# Fitting an antibody to the sulfur carrier subunit of molybdopterin synthase

A site that mixes charges, exposed backbone and hydrophobic side chains poses a chemical problem: a binder must cover the oily surface while compensating polar groups for the water they lose. Here an antibody Fv faced such a site on the molybdopterin synthase sulfur carrier subunit from Pseudomonadota. Every structure and effect described came from computational prediction, not measurement.

Target sequence: MKVSVRLFGALSEYADPPQLELEVADGARIAEVRAGLRERLLATSPGFKEGLLRVSAFADSRRVLRDEDPVPGDGQLAILPPVSGG

Starting design: VH: QVQLVQSGAEVKKPGSSVKVSCKASGGSSGYGNIHWVRQAPGQGLEWMGIILTAVGSAYYNQRFKGRVTITADESTSTAYMELSSLRSEDTAVYYCARRNPSNYYNHGFAVWGQGTLVTVSS VL: DIVMTQTPLSLSVTPGQPASISCRSSQSLEYALGFNSLHWYLQKPGQSPQLLIYEATNRDSGVPDRFSGSGSGTDFTLKISRVEAEDVGVYYCMQWYQSPTTFGQGTKLEIK

This is the structural model for those sequences.
């Protein structure tokens, strides 16, 4: 299934425009999206600091998601890094 | 809090090149991605390209194909835009711009340089 | 390229009266979570552009609440509930949904 991930905060600096499309297996969970995003960002930016991705939270239109949660049926996600300083 | 300060006005001859600088100051860390936008006299805004400073790559509007080069110097927090093979229609004010790093939901260009007038005349 | 079309291109308003500016995109600007990659700027005479509205509906910090944005998909509106003399300038919409980033032609607002 196709997943669209909007990149917020410091993550938005890794794409123009700040949104990436990923392919994941049907029935995938958020953990698989995080892994796919990691691979994609490392492929385009070898200096990408993976720690930022590990501490960032995915969200759908309603709430923050955990890695064990299923990917939303509409495949629409945002990733939100921790707010630093404000 | 973040400010972008550009180099001064320039007068150039057709066929030459110009390099405009954009220095970031007042930010907490890094200067983020820098966009370049130009405005010919009495005309609207035209996006030229971006430097993704975290990636080290630049992306360009194809209408400038091969004439624009955007770079950055991390040690001085300065981005540069160089436009080559200048024509009289390149006479414009050139702006650098970026998003506000303090509001990470805001993807608009919240911070703009003061602009650099480049005049191309024979 | 996404074409951004503003109407009207020129607007003359009596102080204290409302103003409305339309922006239409050649394709949808809606992305994940219902956000729209559409931003509004004001360029006052002799100044750099300044951000007014981001993601179609959100005022930037320090922007007066008489400015509001609405719309989604391809149709967007900037409204000024009561125009003041300081609102004179050229208003631009901009998309950052896909590269290249593109602007509308601008709407010049003048005081009658």
């Amino acid at each position: 299934m196709k997943v669209s991930v909007r990149l917020f905060g410091a993550l938005s600096e890794y794409a123009d425009p700040p949104q990436l499309e990923l392919e994941v297996a049907d029935g995938a969970r958020i953990a698989e999206v995080r892994a796919g995003l990691r691979e994609r960002l490392l492929a385009t930016s070898p200096g990408f600091k993976e720690g930022l991705l590990r501490v960032s939270a995915f969200a759908d239109s309603r709430r923050v998601l955990r890695d064990e949660d299923p990917v939303p049926g509409d495949g629409q996600l945002a990733i939100l890094p921790p707010v630093s300083g404000g | 809090q973040v400010q972008l300060v550009q180099s001064g006005a320039e007068v150039k001859k057709p066929g030459s090149s110009v390099k405009v600088s954009c220095k970031a100051s007042g930010g907490s860390s890094g200067y983020g991605n820098i966009h370049w936008v130009r405005q010919a006299p009495g005309q609207g805004l035209e996006w030229m390209g971006i430097i993704l400073t975290a990636v080290g790559s630049a992306y360009y509007n194809q209408r400038f194909k091969g004439r624009v080069t955007i770079t950055a110097d991390e040690s001085t927090s300065t981005a540069y835009m160089e436009l080559s093979s200048l024509r009289s229609e390149d006479t414009a004010v050139y702006y650098c711009a970026r998003r506000n790093p303090s509001n990470y939901y805001n993807h608009g260009f919240a911070v703009w340089g003061q602009g650099t007038l480049v005049t191309v005349s024979s | 390229d996404i074409v951004m079309t503003q109407t009207p291109l020129s607007l003359s308003v009596t102080p204290g009266q409302p103003a409305s500016i339309s922006c239409r995109s050649s394709q949808s600007l809606e992305y994940a979570l219902g956000f729209n990659s559409l931003h509004w700027y004001l360029q006052k005479p002799g100044q750099s552009p300044q951000l007014l509205i981001y993601e179609a509906t959100n005022r930037d910090s320090g922007v007066p609440d008489r400015f509001s944005g609405s719309g989604s998909g391809t149709d967007f509106t900037l409204k000024i509930s009561r125009v003041e003399a300081e609102d004179v300038g050229v208003y631009y919409c901009m998309q950052w949904y896909q590269s290249p980033t593109t602007f509308g032609q601008g709407t010049k607002l003048e005081i009658k």

Numbering is sequential along each chain. Binder residues are marked VH or VL, and all others belong to the target. Each variant was built on and compared with the reference, the best design so far.

## VH tyrosine 104 to phenylalanine and VL serine 37 to tyrosine

In the predictions, this pair appeared neutral. VH Phe104 kept the backbone hydrogen bond with Gly9 and the packing against Phe8, Gly9, Leu80 and Pro81, but lost Val83. VL Tyr37 rested against Arg6, which serine had only grazed. Neither substitution was kept.

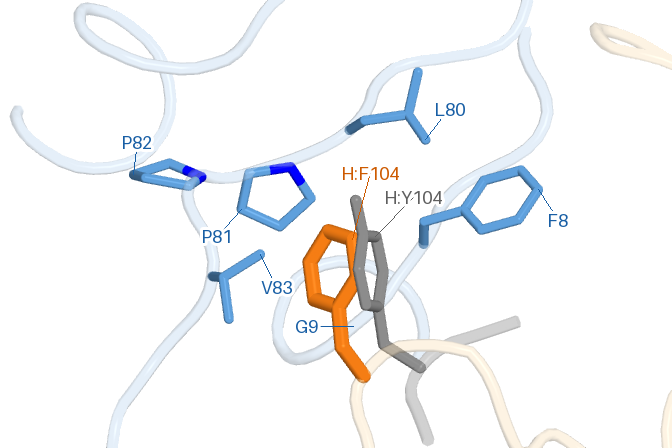
VH tyrosine 104 (gray) to phenylalanine (orange), with target Phe8, Gly9, Leu80, Pro81 and Val83 in blue. Here and below, any dashes link polar atoms that lie close in one sampled model; the text counts only contacts that most of the models share.

## VH alanine 54 to proline

In the VH Pro54 variant, the binder's predicted hold was stronger. Alanine had touched Tyr14, whereas proline reached both Glu13 and Tyr14. Its ring may have fitted this helical stretch more fully while stiffening the binder's loop. This variant became the reference.

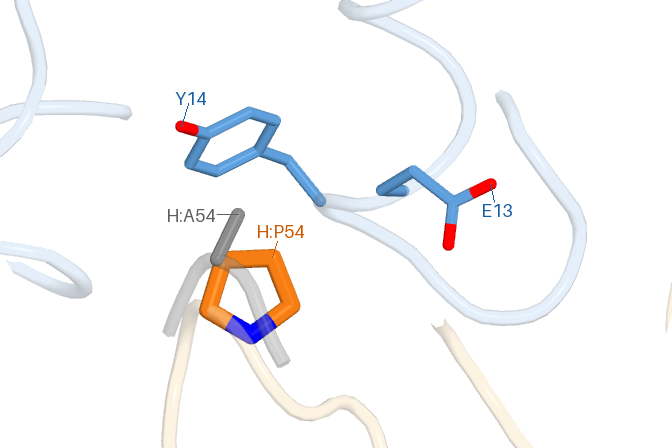
VH alanine 54 to proline, with target Glu13 and Tyr14.

## VH arginine 99 to tyrosine

With this substitution, the modelled interface became much weaker. Tyrosine hydrogen-bonded to Ser12, but arginine's salt bridge to Glu13 disappeared, as did hydrogen bonds between VH Asn33 and Glu13. A neutral ring probably could not replace a positive charge beside that carboxylate. The reference stood.

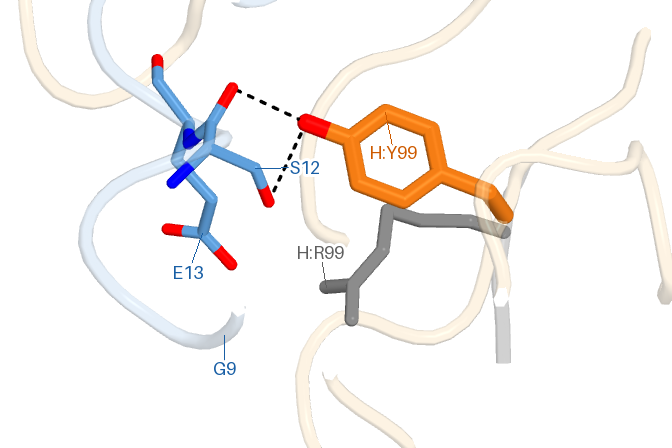
VH arginine 99 to tyrosine, with target Gly9, Ser12 and Glu13.

## VH proline 54 to glycine and VL serine 99 to threonine

This variant was predicted to bind far less strongly than the reference and was dropped. VH Gly54 gave up proline's packing against Glu13 and Tyr14, while VL Thr99 preserved the hydrogen bond to Asp16. Lost packing and a looser loop seemed the likelier cause, although the substitutions were not separated.

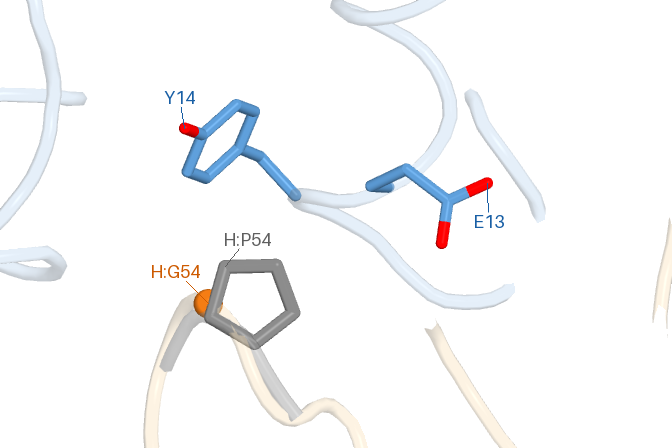
VH proline 54 to glycine, with target Glu13 and Tyr14.

## VH tyrosine 105 to isoleucine

Set against the reference, the VH Ile105 variant was a roughly equivalent predicted binder. Tyrosine had lain against Phe8, which isoleucine scarcely reached, suggesting that this aromatic contact was dispensable. The reference kept its tyrosine.

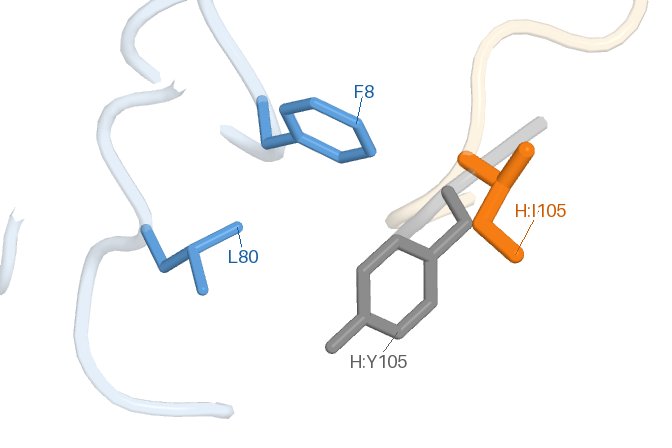
VH tyrosine 105 to isoleucine, with target Phe8 and Leu80.

## VH asparagine 33 to tyrosine and VH arginine 99 to histidine

In the predictions, this pair appeared to compromise binding severely. VH Asn33 had hydrogen-bonded to Glu13, and VH Arg99 had paired with its charge. The variant could not be placed reliably on the target, so disruption around Glu13 remained an inference. It was discarded.

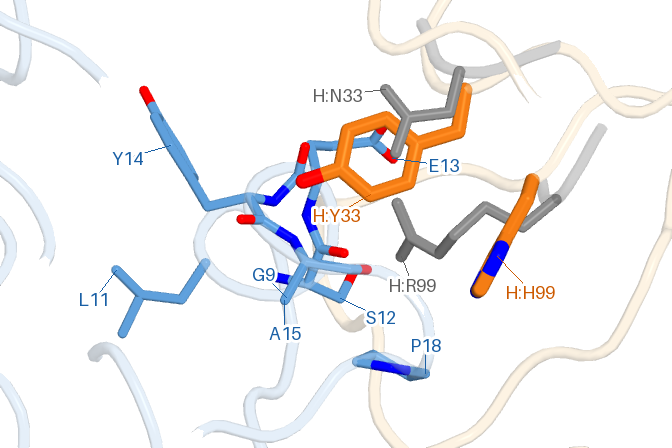
VH asparagine 33 to tyrosine and VH arginine 99 to histidine, laid onto the reference pose near target Ser12, Glu13 and Tyr14.

## VH leucine 52 to tryptophan and VH tyrosine 59 to alanine

In this variant, the computed hold was weaker. VH Leu52 had packed against Ala15, but tryptophan met Asp16 instead, and VH Ala59 lost tyrosine's faint contact with Asp16. VH Asn33 also lost contacts with Glu13, perhaps because the bulky indole shifted the fit. Neither substitution was retained.

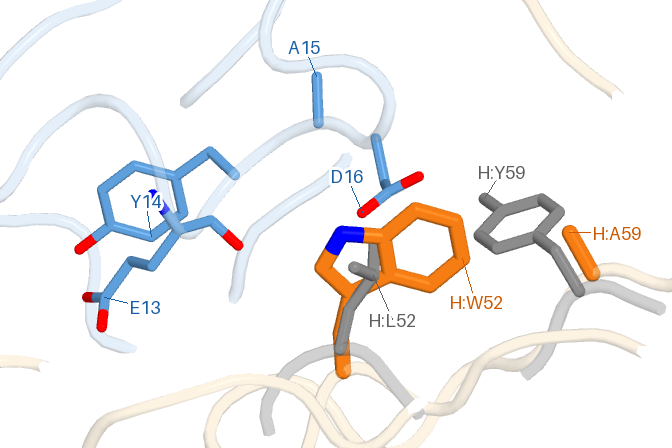
VH leucine 52 to tryptophan and VH tyrosine 59 to alanine, with target Glu13 through Asp16.

## VH asparagine 33 to isoleucine and VH arginine 99 to tryptophan

Under these substitutions, the predicted interface became far weaker, and no trustworthy pose emerged. Hydrophobic side chains replaced the amide and the charge that had engaged Glu13, plausibly leaving its carboxylate poorly compensated. The reference was unchanged.

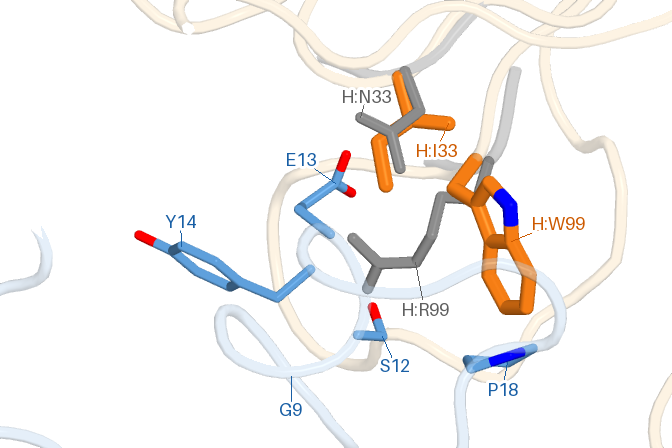
VH asparagine 33 to isoleucine and VH arginine 99 to tryptophan, laid onto the reference pose near target Ser12, Glu13 and Tyr14.

## VL tryptophan 96 to leucine

The VL Leu96 variant was expected to bind less strongly than the reference. Tryptophan had hydrogen-bonded to Asp16 and covered Asp16, Pro17 and Pro18. Leucine kept only Pro18 and added a bond from its backbone to Arg6. It probably lacked the indole's breadth and side-chain donor, and was set aside.

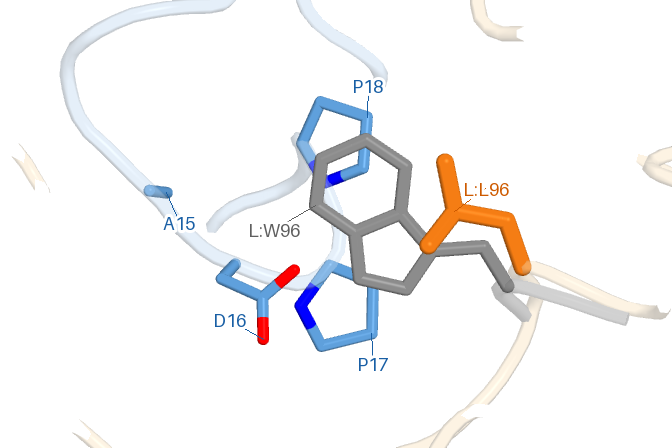
VL tryptophan 96 to leucine, with target Ala15 through Pro18.

## VH histidine 107 to tryptophan and VL tryptophan 96 to phenylalanine

Against the reference, this variant was a much weaker predicted binder, with an uncertain pose. VH His107 had contacted Arg6, Phe8 and Pro18 and bonded to the Leu7 backbone. Tryptophan may have crowded that space, while VL Phe96 lacked the donor for Asp16. Neither could be blamed alone, and both were dropped.

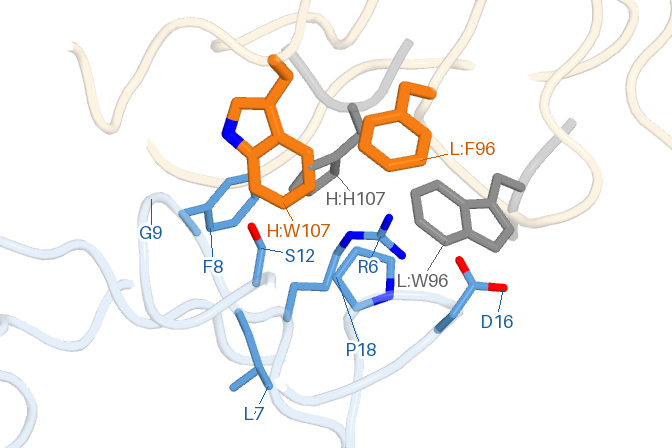
VH histidine 107 to tryptophan and VL tryptophan 96 to phenylalanine, with target Arg6, Leu7, Phe8, Asp16 and Pro18.

## VL tyrosine 97 to phenylalanine

By computation, this substitution appeared neutral. Tyrosine had only brushed Pro17 and Gln19, and phenylalanine stayed at the fringe of Pro17, so the hydroxyl probably contributed little. The reference stood.

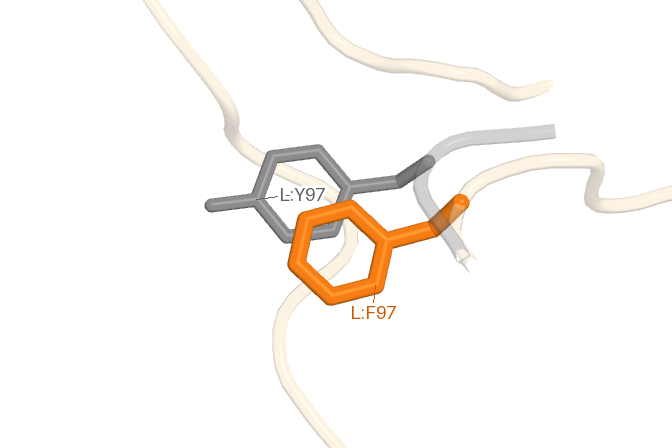
VL tyrosine 97 to phenylalanine, with no target residue close enough to draw.

## VL serine 99 to tyrosine

In the VL Tyr99 variant, the predicted hold was far weaker. Serine had hydrogen-bonded to Asp16, and the variant had no dependable pose. Tyrosine also carries a hydroxyl, but its ring was probably too large to put it in the same place. Serine stayed.

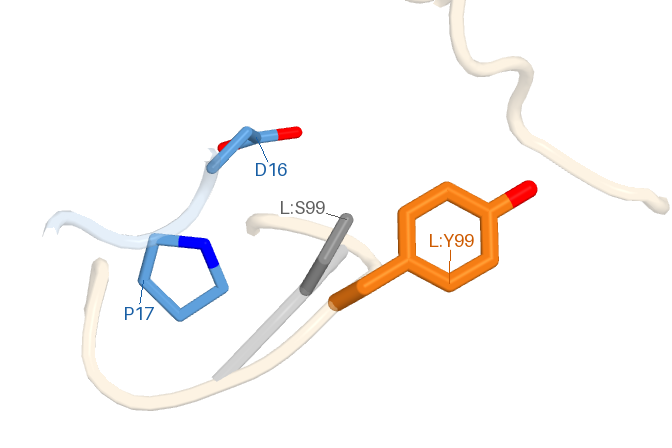
VL serine 99 to tyrosine, with target Asp16 and Pro17.

## VL alanine 32 to lysine and VL glutamate 55 to glycine

With this pair, the modelled interface became much weaker. VL Lys32 lay against Gln76, whereas alanine had met Leu77. VL Gly55 lost glutamate's marginal contact with Arg6, and VL Ser37 lost its bond to that arginine. Making the binder more positive near Arg6 may have hurt. The pair was rejected.

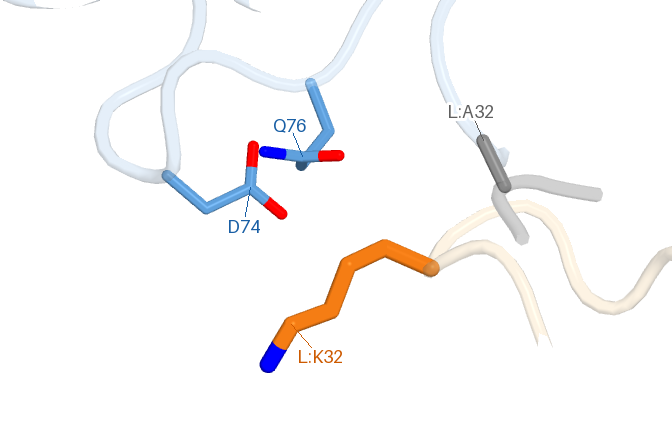
VL alanine 32 to lysine, with the old binder laid onto the new pose near target Asp74 and Gln76.

## VH asparagine 33 to histidine

The VH His33 variant was predicted to bind far less strongly than the reference and could not be positioned with confidence. Asparagine had bonded to both the backbone and side chain of Glu13. Histidine is also polar, so its size or shape was the likely obstacle. It was not kept.

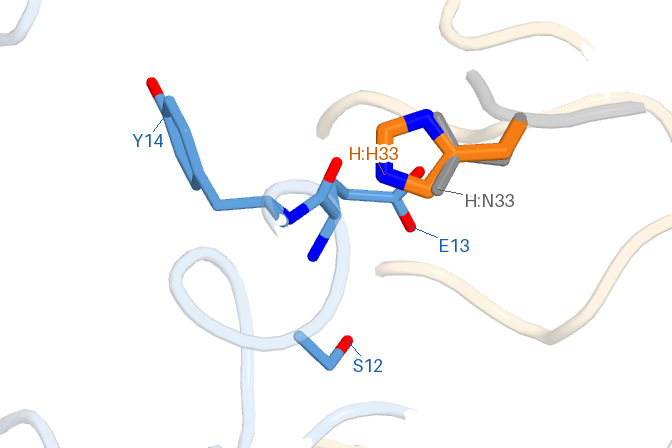
VH asparagine 33 to histidine, laid onto the reference pose near target Ser12, Glu13 and Tyr14.

## VH tyrosine 104 to isoleucine

Set against the reference, the VH Ile104 variant was a stronger predicted binder. Isoleucine kept the backbone bond and packing with Gly9 but shed contacts with Phe8, Leu80, Pro81 and Val83. Meanwhile, VH Arg99 gained packing against Gly9 and hydrogen bonds to its backbone and to Ser12. The smaller side chain may have let that arginine settle closer. This variant became the reference.

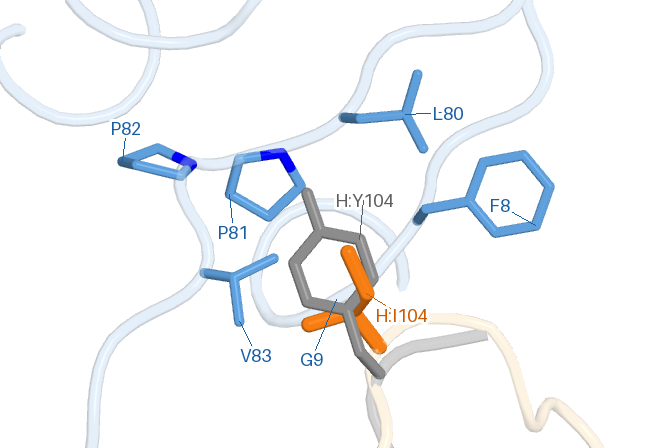
VH tyrosine 104 to isoleucine, with target Phe8, Gly9, Leu80, Pro81 and Val83.

## VH glycine 32 to asparagine and VL tyrosine 31 to aspartate

In the predictions, this pair appeared to compromise binding badly. VH Asn32 bonded through its backbone to Glu13, which glycine had hardly touched, and VL Asp31 replaced packing against Arg6 with a salt bridge. VH Arg99 lost its packing against Gly9, but the contacts did not explain so large a decline. Both substitutions were discarded.

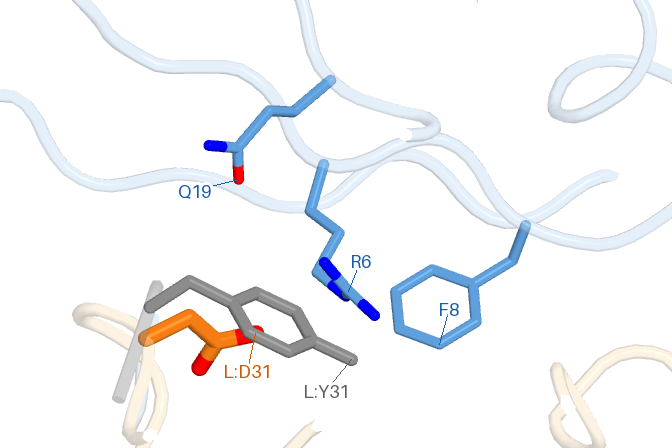
VL tyrosine 31 to aspartate, with target Arg6, Phe8 and Gln19.

## VL tryptophan 96 to aspartate

In the VL Asp96 variant, the computed hold was weaker. Aspartate made a salt bridge and a backbone bond to Arg6 but abandoned Asp16, Pro17 and Pro18, and VH Arg99 lost its salt bridge to Glu13. As with leucine, reaching Arg6 apparently did not repay losing the indole. Tryptophan stayed.

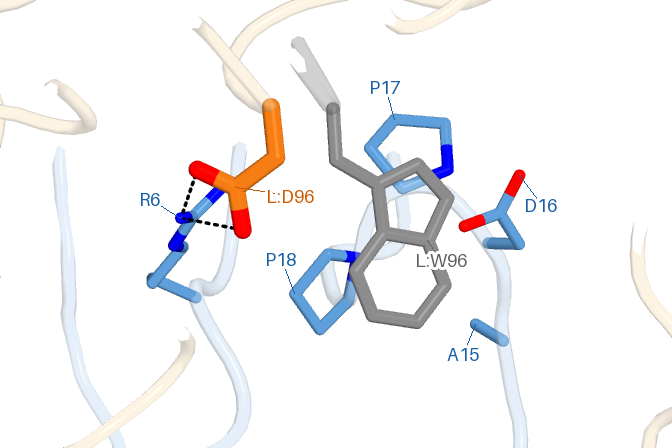
VL tryptophan 96 to aspartate, with target Arg6 and Ala15 through Pro18.

## VH asparagine 33 to serine and VH tyrosine 105 to phenylalanine

Under these substitutions, the predicted interface became stronger. VH Ser33 preserved the hydrogen bonds to Glu13 with less bulk. VH Phe105 packed against Phe8 and Leu80, whereas tyrosine in this reference had met only Leu80. Either or both could have helped, and both were carried forward.

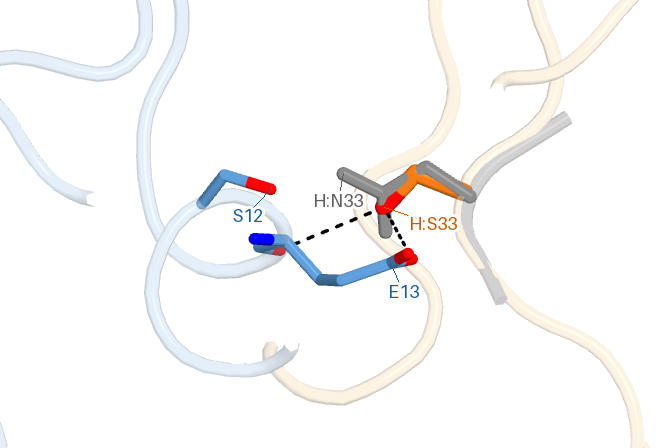
VH asparagine 33 to serine, with target Ser12 and Glu13.

## The resulting design and the target's preferences

The best design combined VH alanine 54 to proline, VH tyrosine 104 to isoleucine, VH asparagine 33 to serine and VH tyrosine 105 to phenylalanine. Its interface was confidently modelled, and its predicted binding was far better than that of the starting design.

Final design: VH: QVQLVQSGAEVKKPGSSVKVSCKASGGSSGYGSIHWVRQAPGQGLEWMGIILTPVGSAYYNQRFKGRVTITADESTSTAYMELSSLRSEDTAVYYCARRNPSNIFNHGFAVWGQGTLVTVSS VL: DIVMTQTPLSLSVTPGQPASISCRSSQSLEYALGFNSLHWYLQKPGQSPQLLIYEATNRDSGVPDRFSGSGSGTDFTLKISRVEAEDVGVYYCMQWYQSPTTFGQGTKLEIK

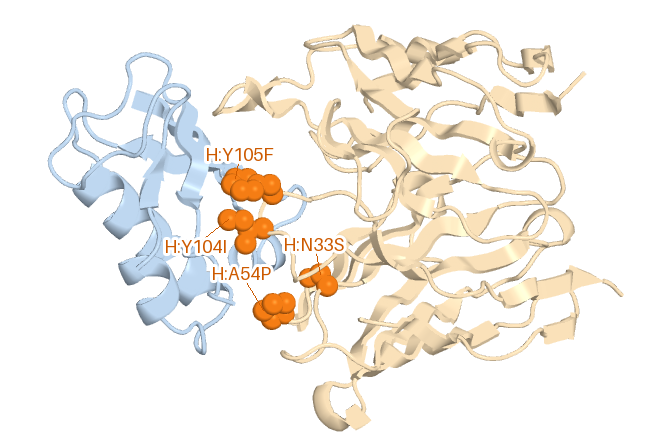
The final complex, with the target pale blue, the binder pale orange and side chains that differ from the start as orange spheres.

Around Glu13, the predictions favored a small hydrogen-bonding residue at VH 33, arginine at VH 99 to pair with the charge, and proline at VH 54 against the helix. Along the loop from Asp16 to Pro18, they favored tryptophan at VL 96, which supplied both a broad face and a donor, and a small hydroxyl side chain at VL 99.

Near Phe8 and Gly9, they favored isoleucine over tyrosine at VH 104, with the backbone bond intact, and accepted several hydrophobic side chains at VH 105. VH His107, VH Leu52, VL Tyr31 and VL Ala32 seemed worth preserving, though each was changed only in a pair.

The predictions disfavored bulk at VH 33 or VL 99, loss of the charge at VH 99, and trading aromatic packing for a salt bridge to Arg6.